Biochemist: How does a binder cover a site where hydrophobic patches lie among arginines and glutamates, charges that are costly to bury without a partner? Here a 65-residue minibinder faces a pyridoxamine 5'-phosphate oxidase family protein from Actinomycetota.

The target is MIDADMRLIVEAAKLTFVATVRPDGSPSLSPKASARVYDDEHIAFMNIASPGTIENLTADPRIEMNTVDIFRRRGYRFTGTAAIHDRESPVYQWLHSWLLDLNGPGYPAHEAVLVHVDRVQPIMSPAYAFGGGDETALVAEWSKKYQAGQSEMEKM

The starting binder is NEKLNDEEDDREFMVLIRASAEASAYVLANPKGPREIKVVLTKNPDGSFTVTSTFDDGTVLEVTS

This is the structural model for those sequences.
Amino acid sequence: MIDADMRLIVEAAKLTFVATVRPDGSPSLSPKASARVYDDEHIAFMNIASPGTIENLTADPRIEMNTVDIFRRRGYRFTGTAAIHDRESPVYQWLHSWLLDLNGPGYPAHEAVLVHVDRVQPIMSPAYAFGGGDETALVAEWSKKYQAGQSEMEKM
Amino acid sequence: NEKLNDEEDDREFMVLIRASAEASAYVLANPKGPREIKVVLTKNPDGSFTVTSTFDDGTVLEVTS
Repeated sequence: MIDADMRLIVEAAKLTFVATVRPDGSPSLSPKASARVYDDEHIAFMNIASPGTIENLTADPRIEMNTVDIFRRRGYRFTGTAAIHDRESPVYQWLHSWLLDLNGPGYPAHEAVLVHVDRVQPIMSPAYAFGGGDETALVAEWSKKYQAGQSEMEKM
Repeated sequence: NEKLNDEEDDREFMVLIRASAEASAYVLANPKGPREIKVVLTKNPDGSFTVTSTFDDGTVLEVTS
């Protein structure tokens, strides 16, 4: 279900938009910076400060995740169902340990959300069809454009 | 030096991302879980872009940016 490319994109993306169902049936979108592939059928993210997302998923576990690599100019939309995992769960502990490594001790983490992925659809920039599909060139180009000032500070 | 203007390419990609998020919202609002079967990107005369998403239930969504 989740292949090596999907794992690469989820892990490289800076932001994943998570859509859930409100009690009135309308959709709610919430950005998450903690999405990580758990296994070939599951993606996890941590609830840092989004009690509404947890409330929605508890009432209706349907979830959509949109994750995009802005340098590669492509991504995926994942459709699935979510389960909430507390601090005793191996899923929570696995994800929490990773977040602490990134953000330092004391980083907030309320619940882990484990998403079983049912469906995957690609998101592709027209540059792949138009520009011959050279991903390496796209990454180089957009890294330069987005990080021009940062690249000057990082020169070695 | 690419064939697309950098700013234009960025706007084009952003509207595709937004359209995907709107498609997700539509799917969740419909318990049957409709599937997207067609996506068309159009550049408008004013330089904006429209993404038209067609679903297997016959619904058509448009996102312009």

Structural biologist: All the structures and binding outcomes here are computed, not measured. Mutations are always in the binder, and each mutant is built on and compared with the current lead.

Biochemist: Does V27R compromise binding relative to the start?

Structural biologist: No, it's a large predicted improvement. Valine on the binder's helix merely rests against target E64, whereas arginine forms a salt bridge with it. That pairing probably outweighs having target R77 nearby. This becomes the current lead.

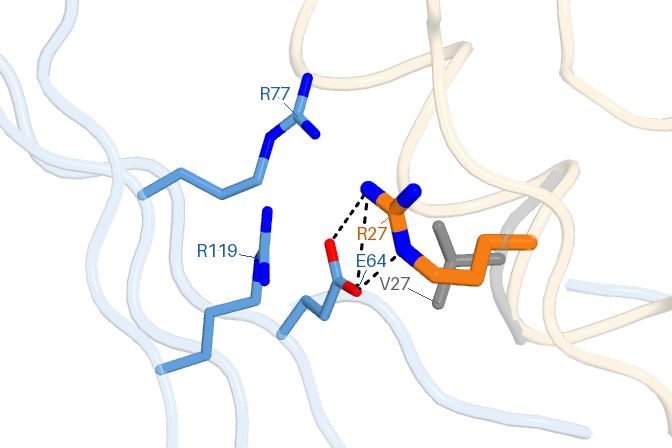
V27R beside target E64, R77 and R119, with the old side chain gray, the new one orange and target residues blue. In every panel, a dashed line is a polar contact in that particular model; a bond that most other predictions lack is treated as absent in the text.

Biochemist: How would you characterise E22V/S24K/E36N?

Structural biologist: Predicted binding is severely impaired, with no reliable placement of the binder. In the lead, E22 touches target L29, S24 hydrogen-bonds to target E64 and N66, and loop residue E36 pairs with target R77. Lysine may not fit where serine does, but the three effects can't be separated.

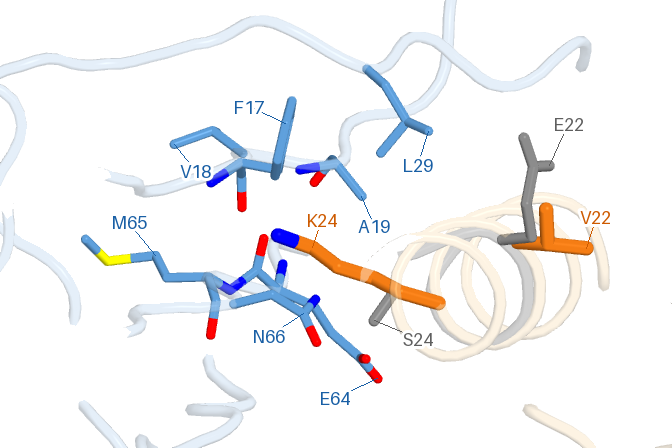
S24K and E22V superimposed on the lead's pose, near target L29, E64 and N66.

Biochemist: Is V39R tolerated without loss of affinity?

Structural biologist: No, predicted affinity falls sharply. This strand valine has no consistent target contact, while arginine brings a positive charge near target R77, suggesting repulsion. Binder S20 also loses its backbone hydrogen bond with that residue.

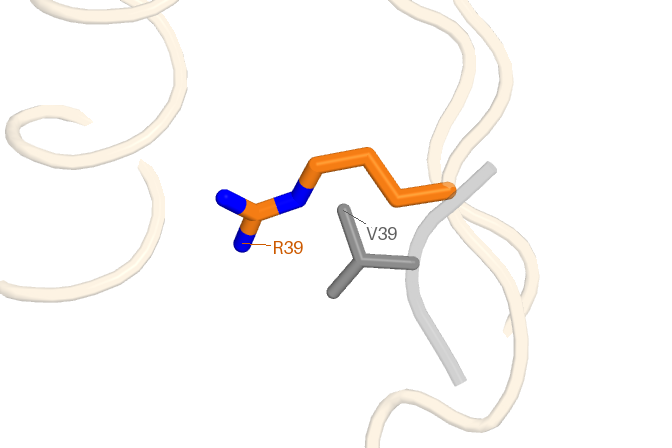
V39R, with no target residue close enough to draw.

Biochemist: Would binding be better or worse after D6S/A21S/R35K?

Structural biologist: Much worse, the model says. On the helix, position 6 loses its salt bridge to target K145, and position 21 keeps target L29 but loses F17. In the loop, lysine doesn't hold arginine's contact with target R119. Any of these could contribute.

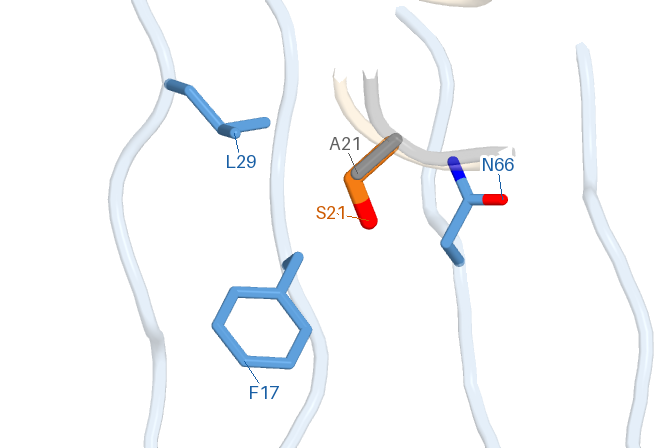
A21S beside target F17, L29 and N66.

Biochemist: Is A25L/V39R a worse binder than the current lead?

Structural biologist: Yes, it's predicted to be far worse, and no trustworthy complex emerges. In the lead, helix residue A25 lies against target P27 and L29. V39R is harmful alone, so it's the natural suspect.

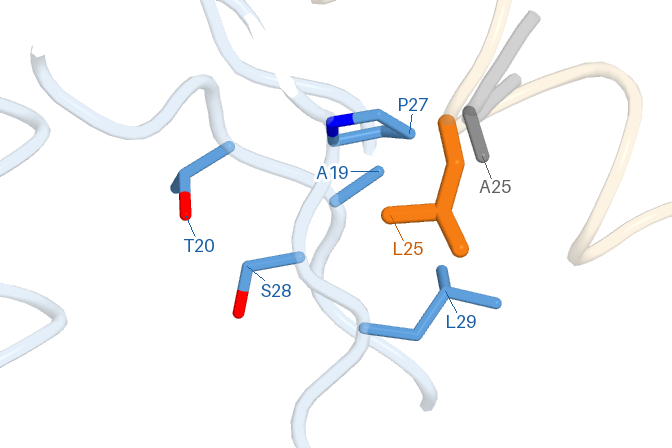
A25L overlaid on the lead's pose, near target A19, P27 and L29.

Biochemist: Does A25L alone compromise binding?

Structural biologist: No, its predicted binding about matches the lead's, which supports that suspicion. Leucine touches the same target residues, P27 and L29, with no evident benefit from its bulk. The lead stays.

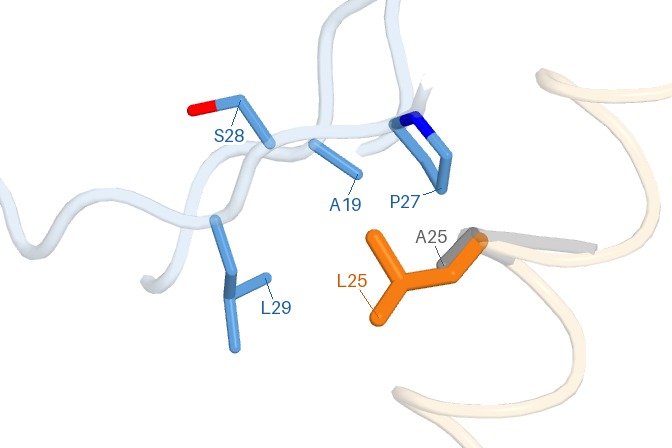
A25L beside target P27, S28 and L29.

Biochemist: What's the outcome of S20A/R27Y/R35K?

Structural biologist: Heavily impaired binding, as modelled. Alanine lacks the hydroxyl that links S20 to target N66 and R77. Tyrosine lies against target E64 and T79 but forfeits the salt bridge, while K35 still touches target R119. The missing polar bonds are a plausible cause.

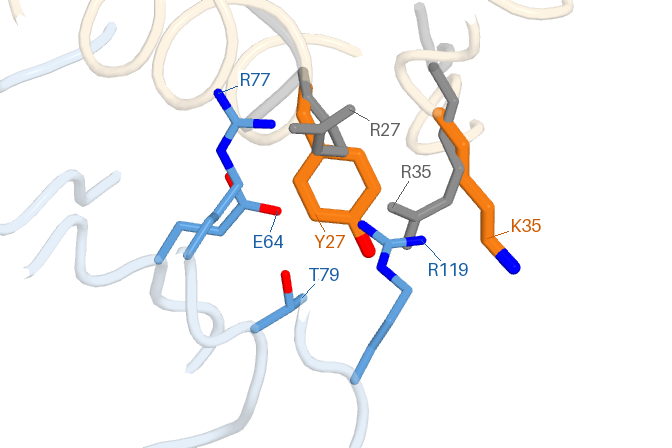
R27Y and R35K with target E64, R77, T79 and R119.

Biochemist: Is D9E/A21I/A25L tolerated?

Structural biologist: Yes, and predicted affinity even improves. The longer E9 trades a salt bridge with target R73 for one with K145, despite approaching target E141. I21 keeps target F17 and L29 and also reaches N66, while L25 retains alanine's partners. Since A25L alone is neutral, the other two may matter more. All three enter the current lead.

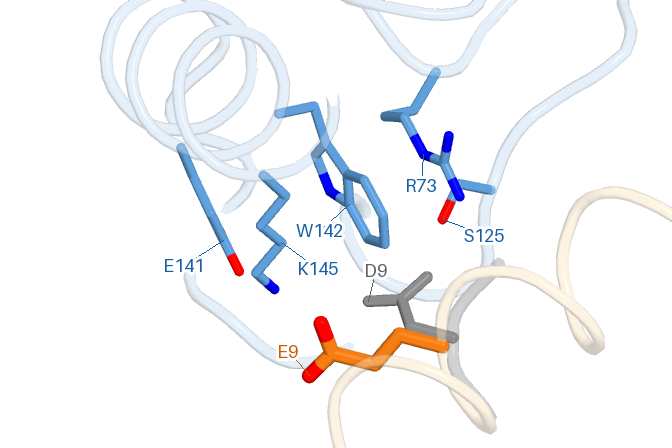
D9E among target R73, E141, W142 and K145.

Biochemist: Better or worse after I21H?

Structural biologist: Far worse in the prediction, which finds no dependable binding position. Isoleucine sits against target F17, L29 and N66, and a polar, rigid imidazole probably suits that largely greasy patch poorly.

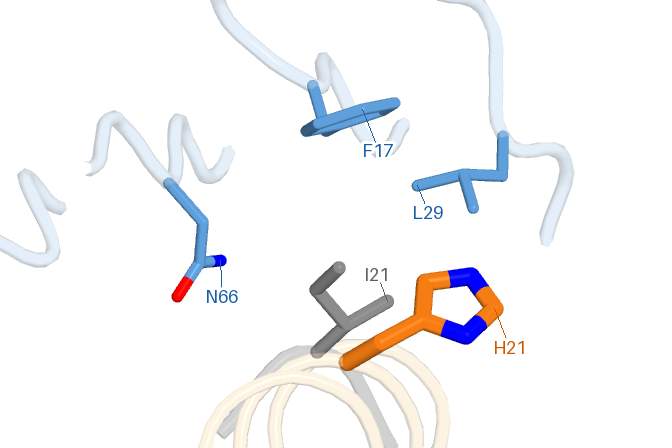
I21H placed on the lead's pose, beside target F17, L29 and N66.

Biochemist: Does D6S/D10Y/A29L bind worse than the lead?

Structural biologist: Yes, it's expected to bind worse. S6 hydrogen-bonds to target K145 in place of a salt bridge. Y10 still touches target W142 but gives up aspartate's salt bridge to R73 and hydrogen bond to Y146. L29, like alanine, meets target P27. I suspect position 10, though it isn't changed alone.

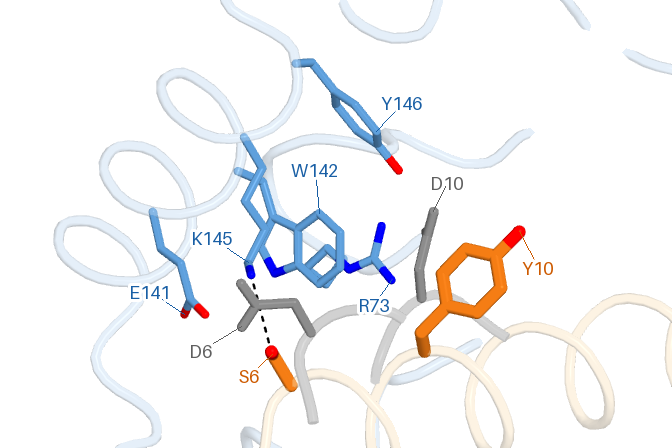
D10Y and D6S with target R73, W142, K145 and Y146.

Biochemist: Does A23P/L28Y/R35D compromise binding?

Structural biologist: Yes, severely in the model, leaving no credible pose. A23 only grazes target R77, but proline there could disrupt the helix. Tyrosine may overfill L28's niche among target A19, T20, V21, R62 and E64. The arginine that leans on target R119 goes too, so the cause is unresolved.

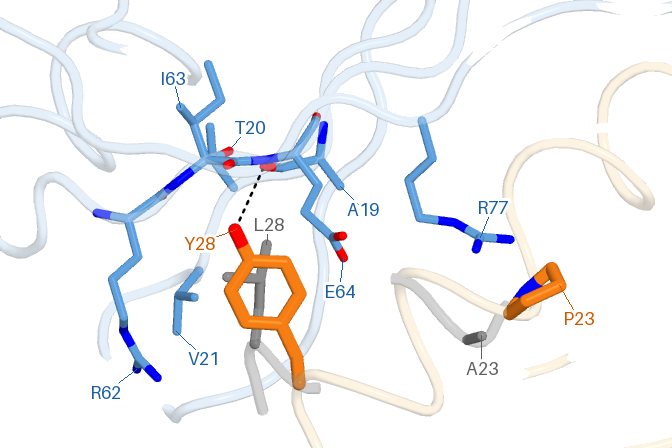
L28Y and A23P with target A19, V21, R62, E64 and R77.

Biochemist: How does S20L/L25M/R35W fare?

Structural biologist: Computed binding is greatly impaired, and the binder's placement is uncertain. Leucine can't reproduce S20's hydrogen bonds to target N66 and R77, and may crowd them. The other mutations alter side chains touching target P27, L29 and R119, and could also contribute.

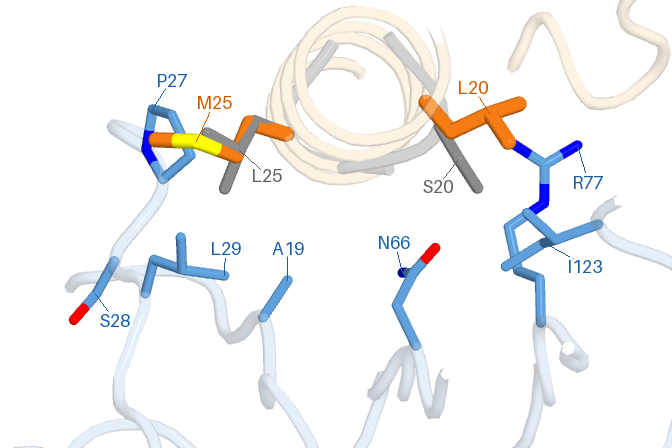
L25M and S20L superimposed on the lead's pose, near target P27, L29, N66 and R77.

Biochemist: Is D6L/E36P tolerated?

Structural biologist: No, much of the predicted affinity is lost. L6 lies against target E141, W142 and K145, while P36 only brushes target R119 and Q121. The old salt bridges to target K145 and R77 both vanish, and proline may also constrain the loop awkwardly.

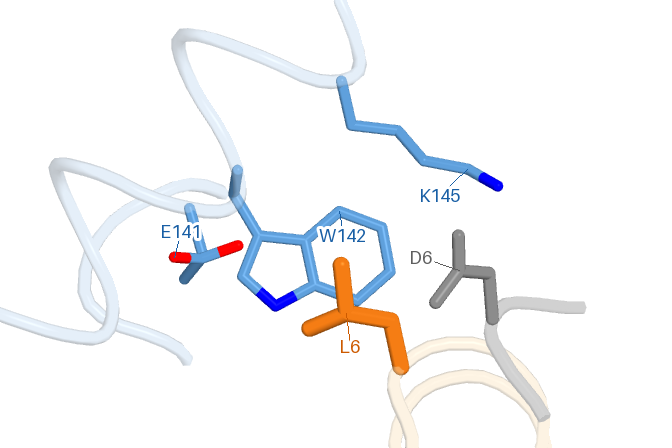
D6L beside target E141, W142 and K145.

Biochemist: Would F13W/L41Y bind better or worse?

Structural biologist: Worse, by the prediction. On the helix, tryptophan keeps phenylalanine's contacts with target V68, R73, R74 and S125 and adds M124. On the strand, tyrosine loses leucine's faint touch on target P126. These contacts don't readily explain the decline.

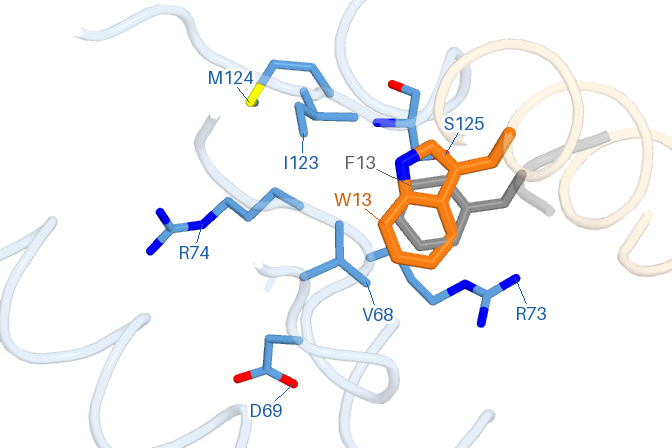
F13W among target V68, R73, R74, M124 and S125.

Biochemist: Is F13N/M14F/E36Q a worse binder than the lead?

Structural biologist: Yes, far worse as computed, with no convincing complex. Asparagine removes F13's broad aromatic surface, and glutamine removes the charge paired with target R77. M14 hardly reaches the target, so I suspect the other two more.

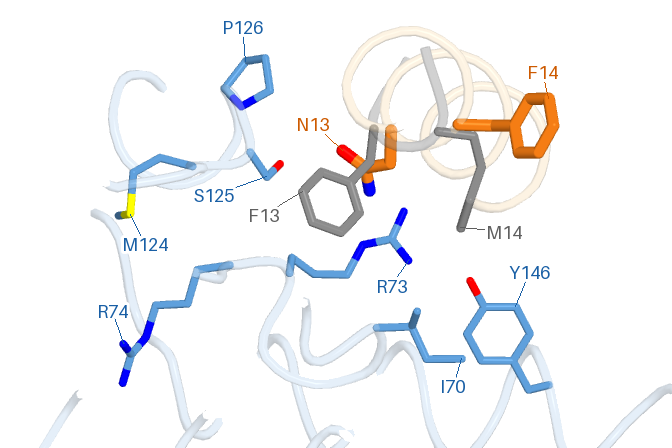
F13N and M14F overlaid on the lead's pose, near target I70, R73, R74 and Y146.

Biochemist: Does D6S alone compromise binding?

Structural biologist: No, predicted binding is about the same. Serine still touches target K145, although binder positions 6 and 9 both lose their salt bridges to it. Those bridges look dispensable, which shifts suspicion to the accompanying mutations in earlier D6S mutants. The lead keeps D6.

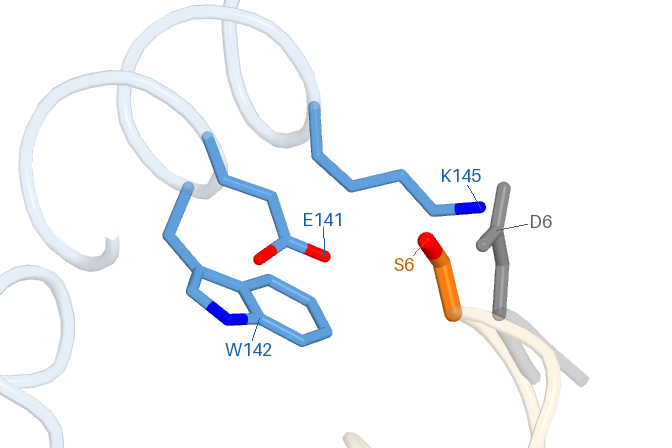
D6S beside target E141, W142 and K145.

Biochemist: How would you characterise E12A/E36T?

Structural biologist: Improved binding is predicted. Alanine keeps the helix's contact with target P126 without a carboxylate. Threonine replaces the salt bridge to target R77 with a hydrogen bond and adds a backbone hydrogen bond with target R119. Binder E9 also shifts to pair with target R73. Either mutation could be responsible, and both join the current lead.

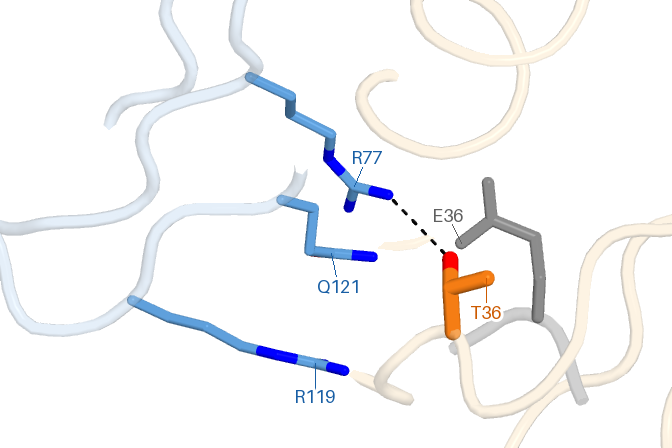
E36T beside target R77, R119 and Q121.

Biochemist: Is E9Q/A29W tolerated?

Structural biologist: Yes, with predicted affinity about unchanged. Q9 keeps target A127 but loses the salt bridge to R73 and hydrogen bond to S125. W29 keeps target P27 and adds S26. The effects may be small or may cancel, and neither mutation is retained.

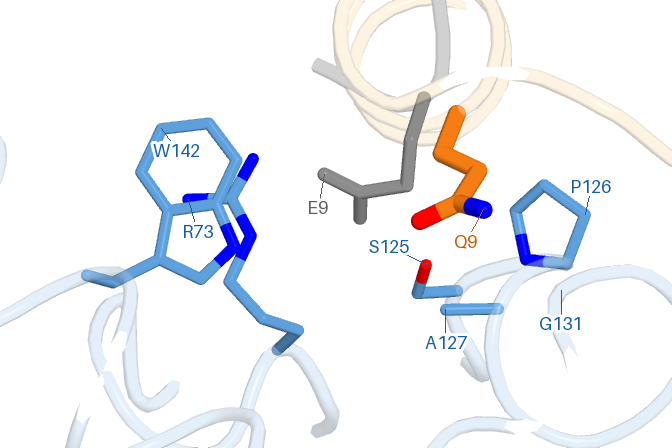
E9Q with target R73, S125 and A127.

Biochemist: Which design is best overall?

Structural biologist: The one carrying D9E/E12A/A21I/A25L/V27R/E36T, predicted to bind far better than the start, with a confidently modelled interface.

Its sequence is NEKLNDEEEDRAFMVLIRASIEASLYRLANPKGPRTIKVVLTKNPDGSFTVTSTFDDGTVLEVTS

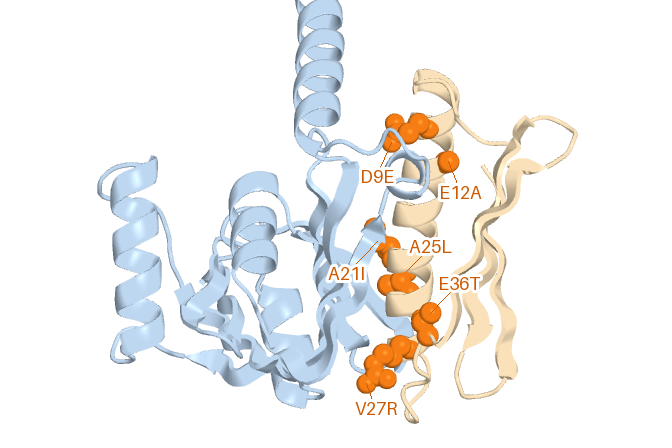
The final complex, with the target pale blue, the binder pale orange and side chains that differ from the start as orange spheres.

Biochemist: So what does this target want from a binder?

Structural biologist: The predictions favor a helix that intersperses hydrophobic and polar side chains. The clearest preferences are arginine at 27, opposite target E64, and an aliphatic residue rather than histidine at 21, against target L29.

Evidence from combined mutations also favors phenylalanine at 13, leucine at 28, small hydrogen-bonding serines at 20 and 24 near target N66, and aspartate at 10 facing target R73. Alanine at 12 and threonine at 36 are favored as a pair, while positions 6, 9, 25 and 29 appear more forgiving.

The predictions argue against arginine at 39, near target R77, and, less certainly, against proline within the helix or bulky replacements for those two serines.